Target: DUF6017 domain-containing protein from Bacillota, possibly a single domain of it.

Target sequence: MAQESEDDKIRCDEMEQYSILEETVKQNIDYDVLLQSYPNEVQLVQGIYELIVETVAYTGKKLVIASNELPTEFVKNRFMKLNFMHIQYVISSMKKNTTEIKNIKKYLLAALYNAPATMQGYYQAAVNHDMQDW

Starting binder sequence: QKKRTFLFQDVDEIIRNFKSGKMSLAQFKKQVEAAEKMMLKAERMMEASKNEPDYKQNKGFFQYAKLRYEMLKKVLEEAQ

The two are predicted to dock like this:
């Protein structure tokens, strides 16, 4: 009776855990709707998705965001709560930024981490502004 | 005339691309479908947060998503 090697069992378990995170993040951010909404920015949408998955799958003790060392658990918890609204806000913010971005990964990590706080009132203000001008 | 917020400039650009022929009817229908999905999800998010601190933010997002959908849907209906 042949048994799987210990390395094969460990690799399978890690792949299953990673696959669960991938599917969870896709559901949380409505990844397919984002791709459909941004057909000209597919690489950006995919890059944001992959960065979120990398972050929530990260096993180190600390992550650096906006020059601050943060406990990985805090960052993972915040990234697991990201949804379609947060991702659209980040995409909108990045499209408004016409300056050169030297480190896209660092920029996106900071934008995603801060989105729940910096987004407060953003959509309501846009609705109020554009509806009142009509 | 005041400049639209960037969120609604995006909507205007989609409409402009469709009306100029840069975007096909089939591609534009996909934009309307995505906007409808976003609006329906935003409504569920708002309702689920009714007694939570995030309610006000989710309501603002729903109002934006609804208006975005209505703007695109109106253009689609005029083209059919």
């Amino acid at each position: 009776m042949a048994q799987e090697s210990e390395d094969d069992k460990i690799r399978c378990d890690e792949m299953e855990q990673y696959s669960i995170l991938e599917e969870t993040v896709k559901q949380n951010i409505d990844y397919d709707v984002l791709l459909q909404s941004y057909p000209n920015e597919v690489q950006l949408v995919q890059g944001i998705y992959e960065l979120i998955v990398e972050t929530v799958a990260y096993t180190g003790k600390k992550l650096v965001i906006a020059s601050n060392e943060l406990p990985t658990e805090f960052v993972k918890n915040r990234f697991m709560k990201l949804n379609f609204m947060h991702i659209q806000y980040v995409i909108s913010s990045m499209k408004k930024n016409t300056t050169e971005i030297k480190n896209i990964k660092k920029y996106l990590l900071a934008a995603l981490y801060n989105a729940p706080a910096t987004m407060q009132g953003y959509y309501q203000a846009a609705v109020n502004h554009d509806m009142q001008d009509w | 005339q005041k400049k639209r917020t960037f969120l609604f400039q995006d909507v205007d650009e989609i409409i402009r691309n469709f009306k100029s022929g840069k975007m096909s009817l089939a591609q534009f229908k996909k934009q309307v479908e995505a906007a409808e999905k976003m609006m329906l999800k935003a409504e569920r998010m708002m309702e689920a947060s009714k007694n939570e601190p995030d309610y006000k933010q989710n309501k603002g997002f729903f109002q934006y998503a609804k208006l975005r959908y209505e703007m695109l849907k109106k253009v689609l209906e005029e083209a059919q």

All structures here are computed rather than measured, so read every effect on binding as a prediction.

## Candidate 1

It would seem that R4→F with K41→R leaves predicted affinity lower than that of the starting design, our initial reference. In the binder's N-terminal loop, F4 rests against target A125 instead of D130, and neighboring T5 loses a hydrogen bond to D130. On helix 2, R41 trades a salt bridge with target D30 for packing and a hydrogen bond to the Q27 backbone. Weaker polar contacts with these aspartates may explain the drop.

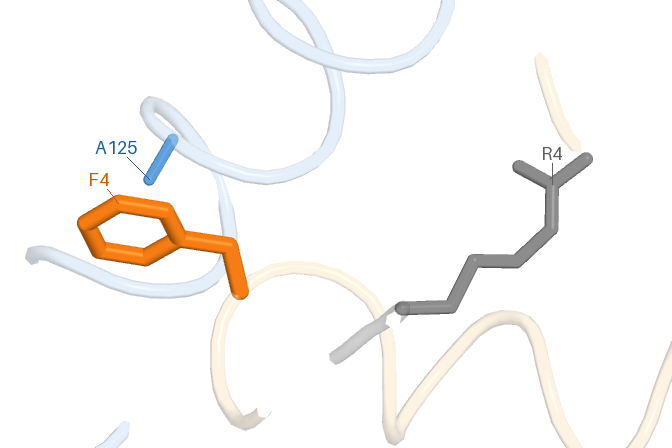
R4→F near target A125, with the old binder overlaid on the new pose, the old side chain gray, the new one orange and target residues blue. Only one of the repeated predictions is pictured each time, with dashes for its possible hydrogen bonds; a bond that most other predictions lack is treated as absent in the text.

## Candidate 2

The helix 2 variant Q31→Y, A34→L is modeled as strongly affinity-reducing. Y31 leans on target P39 but gives up the glutamine's hydrogen bond to the Q36 backbone. L34 meets Q36 as alanine did, so its extra bulk gains no new partner.

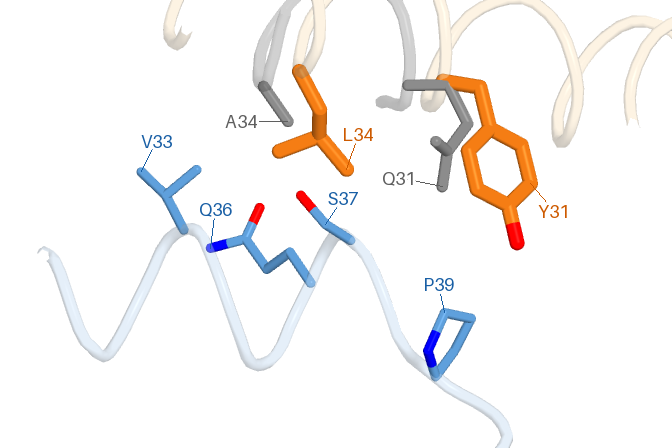
Q31→Y and A34→L beside target V33, Q36, S37 and P39.

## Candidate 3

In the models, F8→H with G60→Q appears to compromise binding severely. No reliable pose emerges, so only the old contacts offer clues. Helix 1's F8 lies against target A126, V127 and D130, a partly nonpolar patch that may suit histidine less. Helix 3's G60 sits just off target Y123, Q124 and V127, where a side chain could intrude.

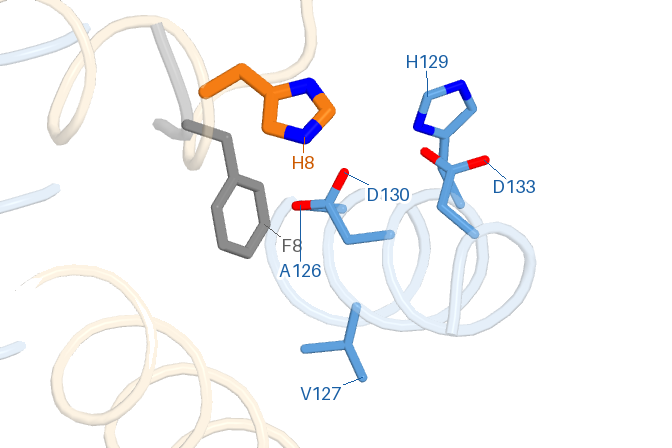
F8→H with target A126, V127, H129, D130 and D133.

## Candidate 4

Under K2→R, A34→Y and K41→N, predicted binding is much worse, and the binder cannot be placed with confidence. K2, in the N-terminal loop, only grazes the target. Likelier causes are tyrosine crowding target Q36 and the uncharged N41 being unable to keep the salt bridge to target D30.

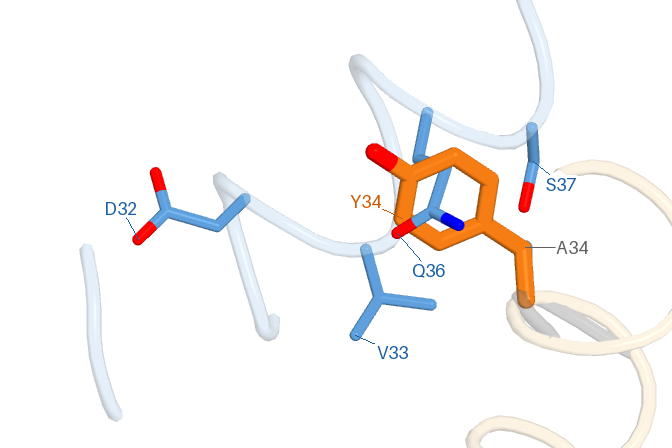
A34→Y overlaid on the earlier pose, near target D32, V33, Q36 and S37.

## Candidate 5

K2→N with G60→S is expected to lower affinity sharply. The pose is again uncertain, and neither original residue makes much contact. Both substitutions at G60 accompany large losses, hinting that helix 3 needs glycine to approach the target closely, though neither is tested alone.

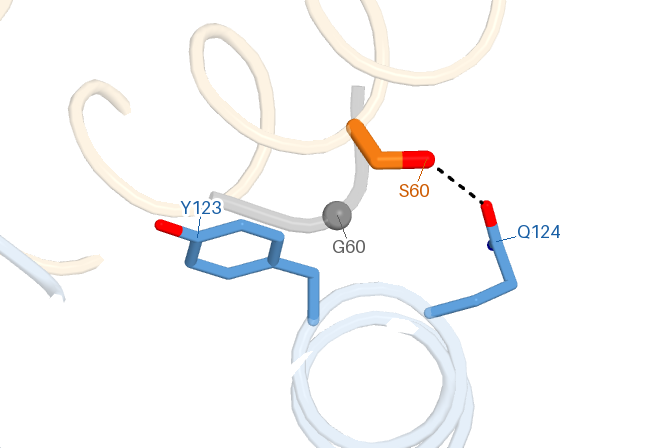
G60→S beside target Y123 and Q124.

## Candidate 6

It would seem that R4→P with T5→L leaves predicted affinity far lower. In the reference, R4 touches target D130, while T5 nestles against A126 and H129 and hydrogen-bonds to D130 through both backbone and side chain. Neither replacement holds a stable contact. Leucine has no hydroxyl and proline restricts the backbone, which together probably unseat the loop.

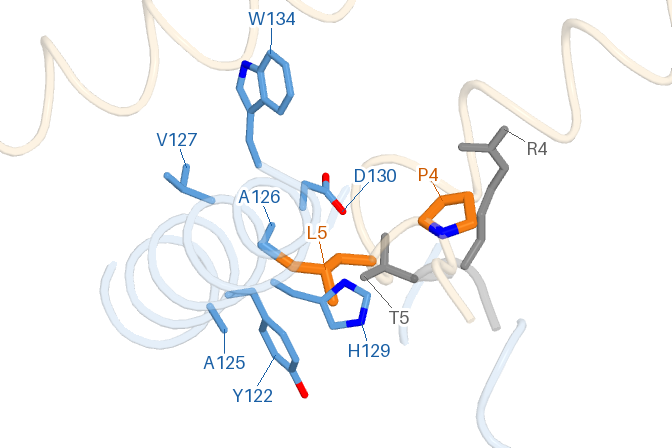
R4→P and T5→L near target A126, H129 and D130.

## Candidate 7

The A34→V, N58→D variant is predicted to be strongly affinity-reducing. V34 touches target S37 as well as Q36, while helix 3's position 58 loses its marginal contact with target M85. Elsewhere, binder T5 loses its backbone hydrogen bond to D130. The branched valine may shift the binder, but the local contacts do not explain so large a loss.

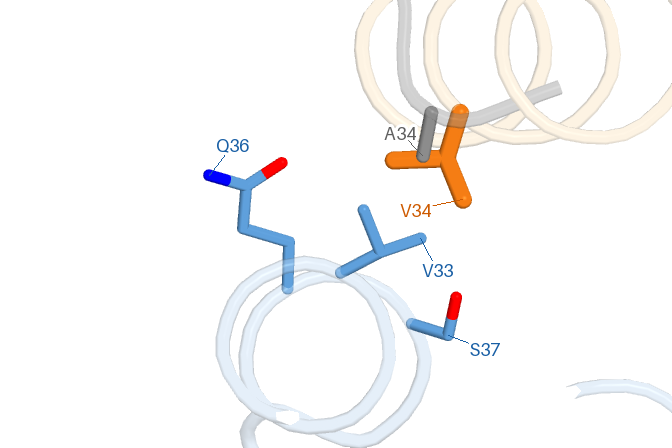
A34→V against target V33, Q36 and S37.

## Candidate 8

Computationally, F6→S with Q57→F appears to compromise binding badly. At the start of helix 1, F6 covers target S92, K95 and K96, whereas serine hardly reaches K96. On helix 3, F57 keeps target M85 and M119 and adds Y123. That gain may be too small to offset the lost cover over the lysines' nonpolar stems.

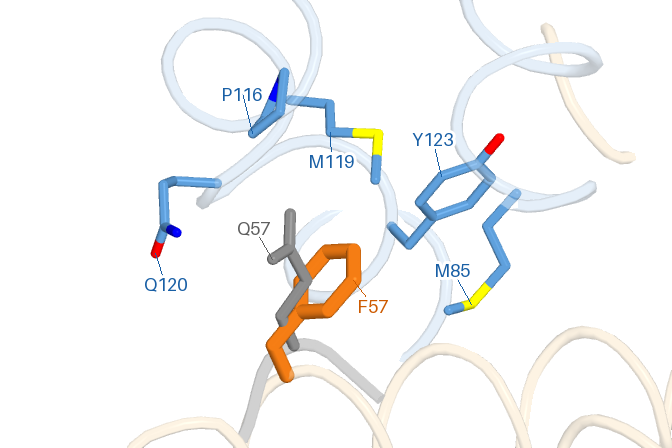
Q57→F among target M85, M119, Q120 and Y123.

## Candidate 9

Under T5→S and F6→P, modeled binding is far worse, with no trustworthy pose. Serine keeps a hydroxyl but lacks the threonine methyl that may help seat the loop by target A126 and H129. Proline replaces the aromatic ring beside target K95 and K96. Their effects cannot be separated here.

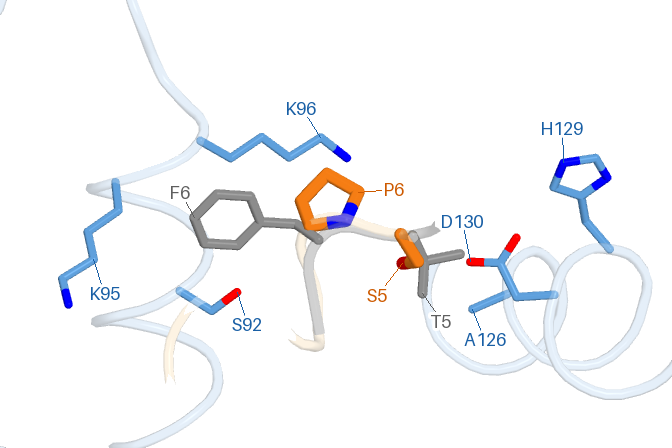
T5→S and F6→P with target S92, K95, K96, A126, H129 and D130.

## Candidate 10

Q57→D with L67→A, both on helix 3, is expected to raise affinity, and this candidate becomes the reference. Where Q57 lay against target M85 and M119, D57 meets Q120 and hydrogen-bonds to the G121 backbone, a natural role for a short carboxylate. A67 still touches target M131, which binder F8 now reaches too, perhaps because the smaller residue makes room.

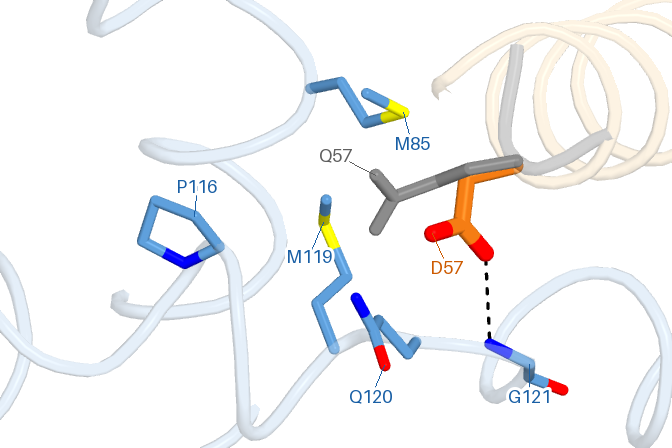
Q57→D near target M85, M119, Q120 and G121.

## Candidate 11

It would seem that F6→N with F61→L leaves computed affinity much lower, and the docking becomes unreliable. In the reference, F6 touches target K96, and helix 3's F61 sits against target F84, M85 and Y123. Leucine may underfill that hydrophobic patch, while asparagine offers the lysine stem little nonpolar surface.

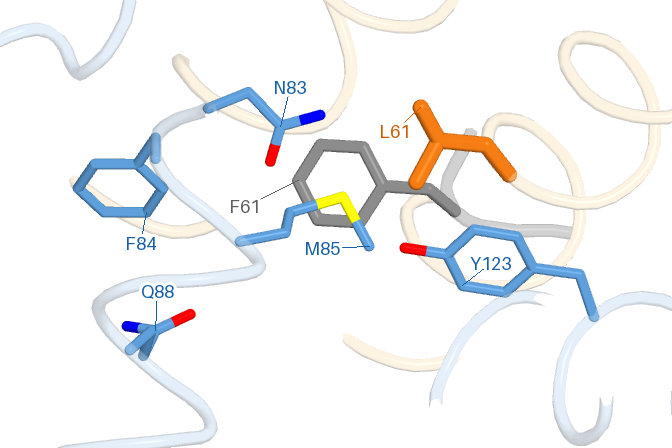
F61→L by target F84, M85, Q88 and Y123.

## Candidate 12

The K2→R, D10→F, N17→D variant is modeled as affinity-enhancing and becomes the reference. On helix 1, D10's salt bridge to target K95 gives way to a ring lodged among Y38, E41, I91, S92 and K95. D17 adds a hydrogen bond to target N40, while position 2 loses the salt bridge to target D133 seen in the preceding reference. The new packing plausibly outweighs the lost charge pairs, although no mutation is isolated.

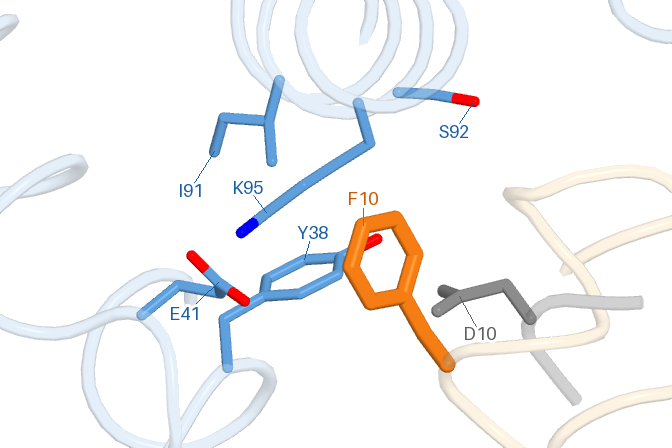
D10→F among target Y38, E41, I91, S92 and K95.

## Candidate 13

In the predictions, E13→T with Q31→E appears to compromise binding. Threonine removes helix 1's like-charge encounter with target E41, but also its hydrogen bond to N40. E31 bonds to N40 instead, leaving target Q36 and P39. Unlike glutamine, a charged glutamate cannot donate a hydrogen bond to a backbone carbonyl, which may account for that switch.

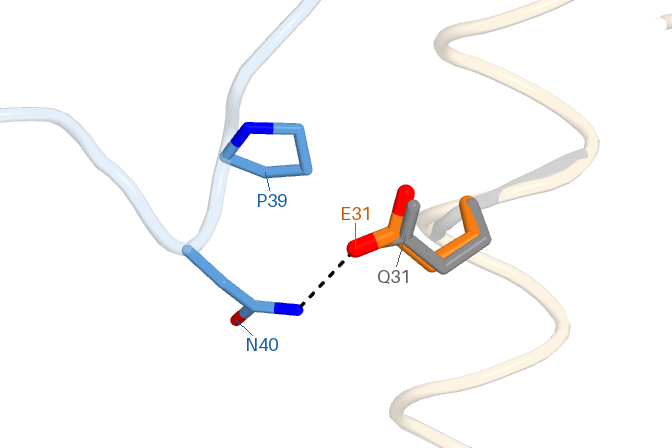
Q31→E near target P39 and N40, with the old binder overlaid on the new pose.

## Candidate 14

Under F6→P and Q63→E, predicted binding is better, and both mutations enter the reference. P6 touches target S92 as well as K95 and K96, and binder E13 leaves N40 for a salt bridge with K95. On helix 3, E63 retains glutamine's hydrogen bond to target Q124 and contact with V127. Proline often suits the start of a helix, so candidate 9's loss may reflect T5→S or the different background.

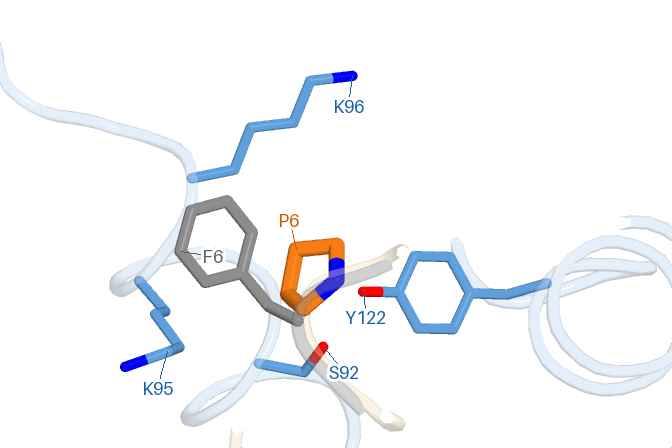
F6→P beside target S92, K95, K96 and Y122.

## Candidate 15

The combination K22→R, Q31→R and E63→N is expected to lower affinity. Loop position 22 loses a faint contact with target N40, R31 moves its hydrogen bond from the target's Q36 backbone to that of S37, and N63 keeps the same partners. These shifts explain little, but binder P6 and Q9 also slip off target K95, which may matter more.

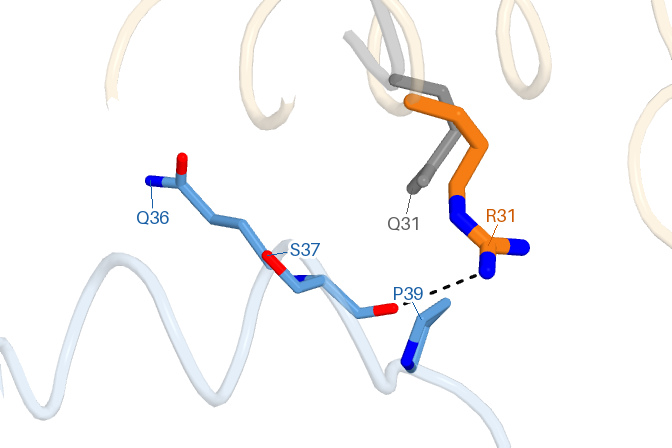
Q31→R next to target Q36, S37 and P39.

## Candidate 16

It would seem that F8→L with F10→L leaves modeled affinity far lower. L8 keeps target D130 but loses A126, V127 and M131, while L10 no longer reaches target E41 or I91. Leucine is hydrophobic too, so the size and shape of the rings probably count, at one site or both.

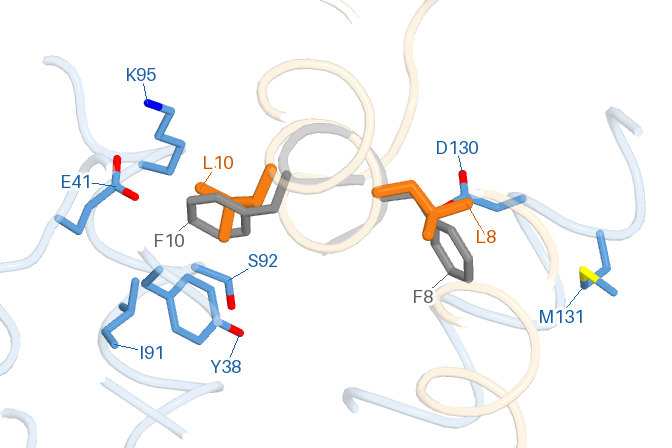
F8→L and F10→L with target Y38, E41, I91, K95, D130 and M131.

## Candidate 17

The F10→M, Q31→P variant is predicted to be roughly affinity-neutral, so the reference stays. M10 keeps the same target partners as L10 did, suggesting that F8→L contributed heavily to the previous loss. P31 gives up the hydrogen bond to target Q36, so that bond looks dispensable, though new contacts, such as binder M23 with target P39, may compensate.

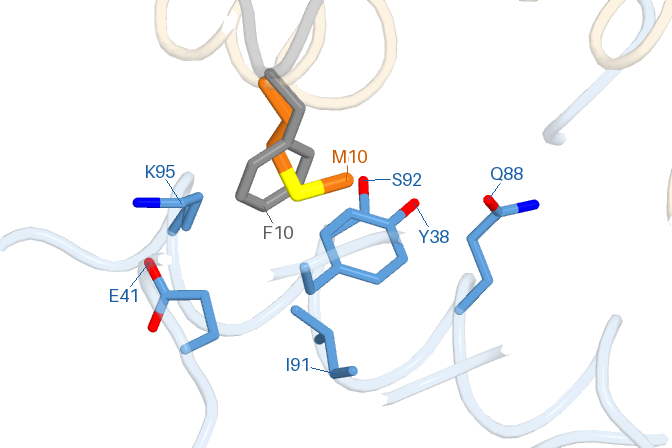
F10→M among target Y38, E41, I91, S92 and K95.

## Candidate 18

As modeled, E13→K with N58→D appears to compromise binding greatly. The charge reversal removes the salt bridge to target K95, and K13 finds no lasting partner despite the nearby target E41. Binder P6 and Q9 also lose K95. D58 remains at the fringe of target M85, but it featured in candidate 7's large loss too and may share responsibility.

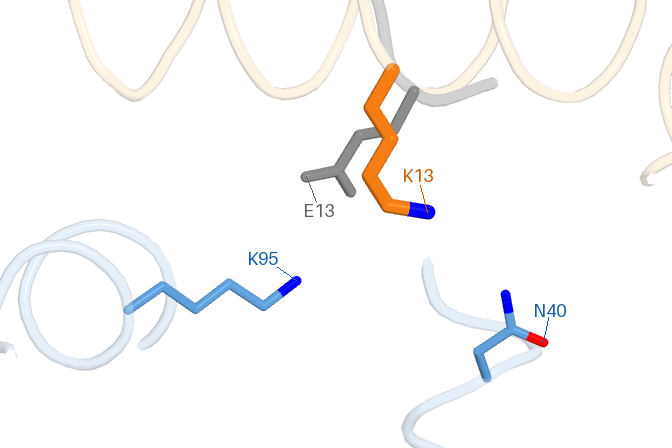
E13→K near target N40 and K95.

## Candidate 19

Under R4→H, P6→R and K22→N, computed binding is much worse, and no dependable pose is found. Arginine would bring positive charge beside target K95 and K96, and histidine may not reproduce R4's contact with target D130. K22 is peripheral and seems a less likely cause.

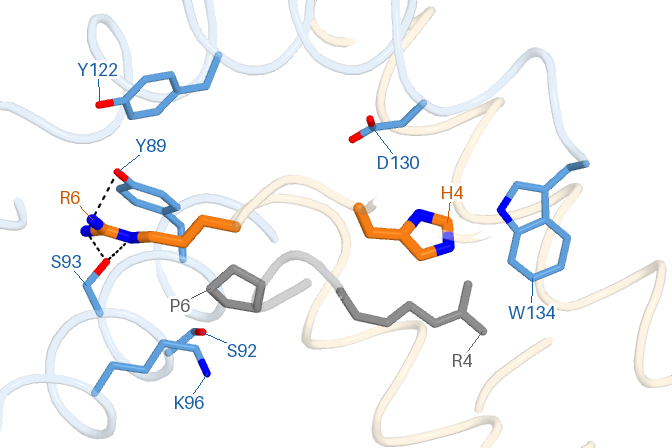
R4→H and P6→R near target S92, K96, Y122 and D130.

## The final design

Candidate 14 is the best overall, carrying K2→R, F6→P, D10→F, N17→D, Q57→D, Q63→E and L67→A. It is predicted to bind far better than the start, with a confidently modeled interface.

Final sequence: QRKRTPLFQFVDEIIRDFKSGKMSLAQFKKQVEAAEKMMLKAERMMEASKNEPDYKDNKGFFEYAKARYEMLKKVLEEAQ

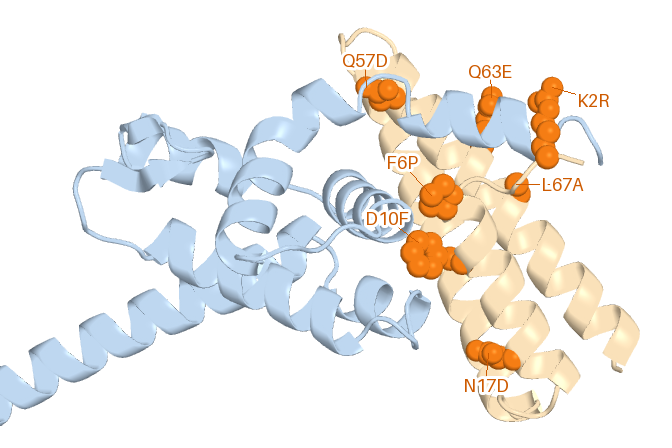
The final complex, with the target pale blue, the binder pale orange and side chains that differ from the start as orange spheres.

## What the predictions favor

Because mutations come in groups, these preferences are inferences. The predictions favor an N-terminal loop held against target D130 by binder R4 and the hydrogen bonds of T5. They favor hydrophobic residues at the main contact patches: binder L7 against target Y122 and Y123, F8 against A126, V127 and M131, and F61 against F84, M85 and Y123. Binder position 10 suits phenylalanine, or perhaps methionine, beside target Y38 and K95, and position 6 suits a nonpolar ring, with proline in the best design.

Around these, the models favor acidic binder residues: E13 for target K95, D17 for N40, D57 for the G121 backbone and E63 for Q124. Binder K41 supplies the opposite charge for target D30.

Small residues look safest at binder A34 and G60, and alanine suffices at 67. The changes to avoid, judging by the predictions, are enlarging 34 or 60, shrinking F8 or F61, replacing T5, putting aspartate at 58, and placing positive charge at 6 or 13 near the target's lysines.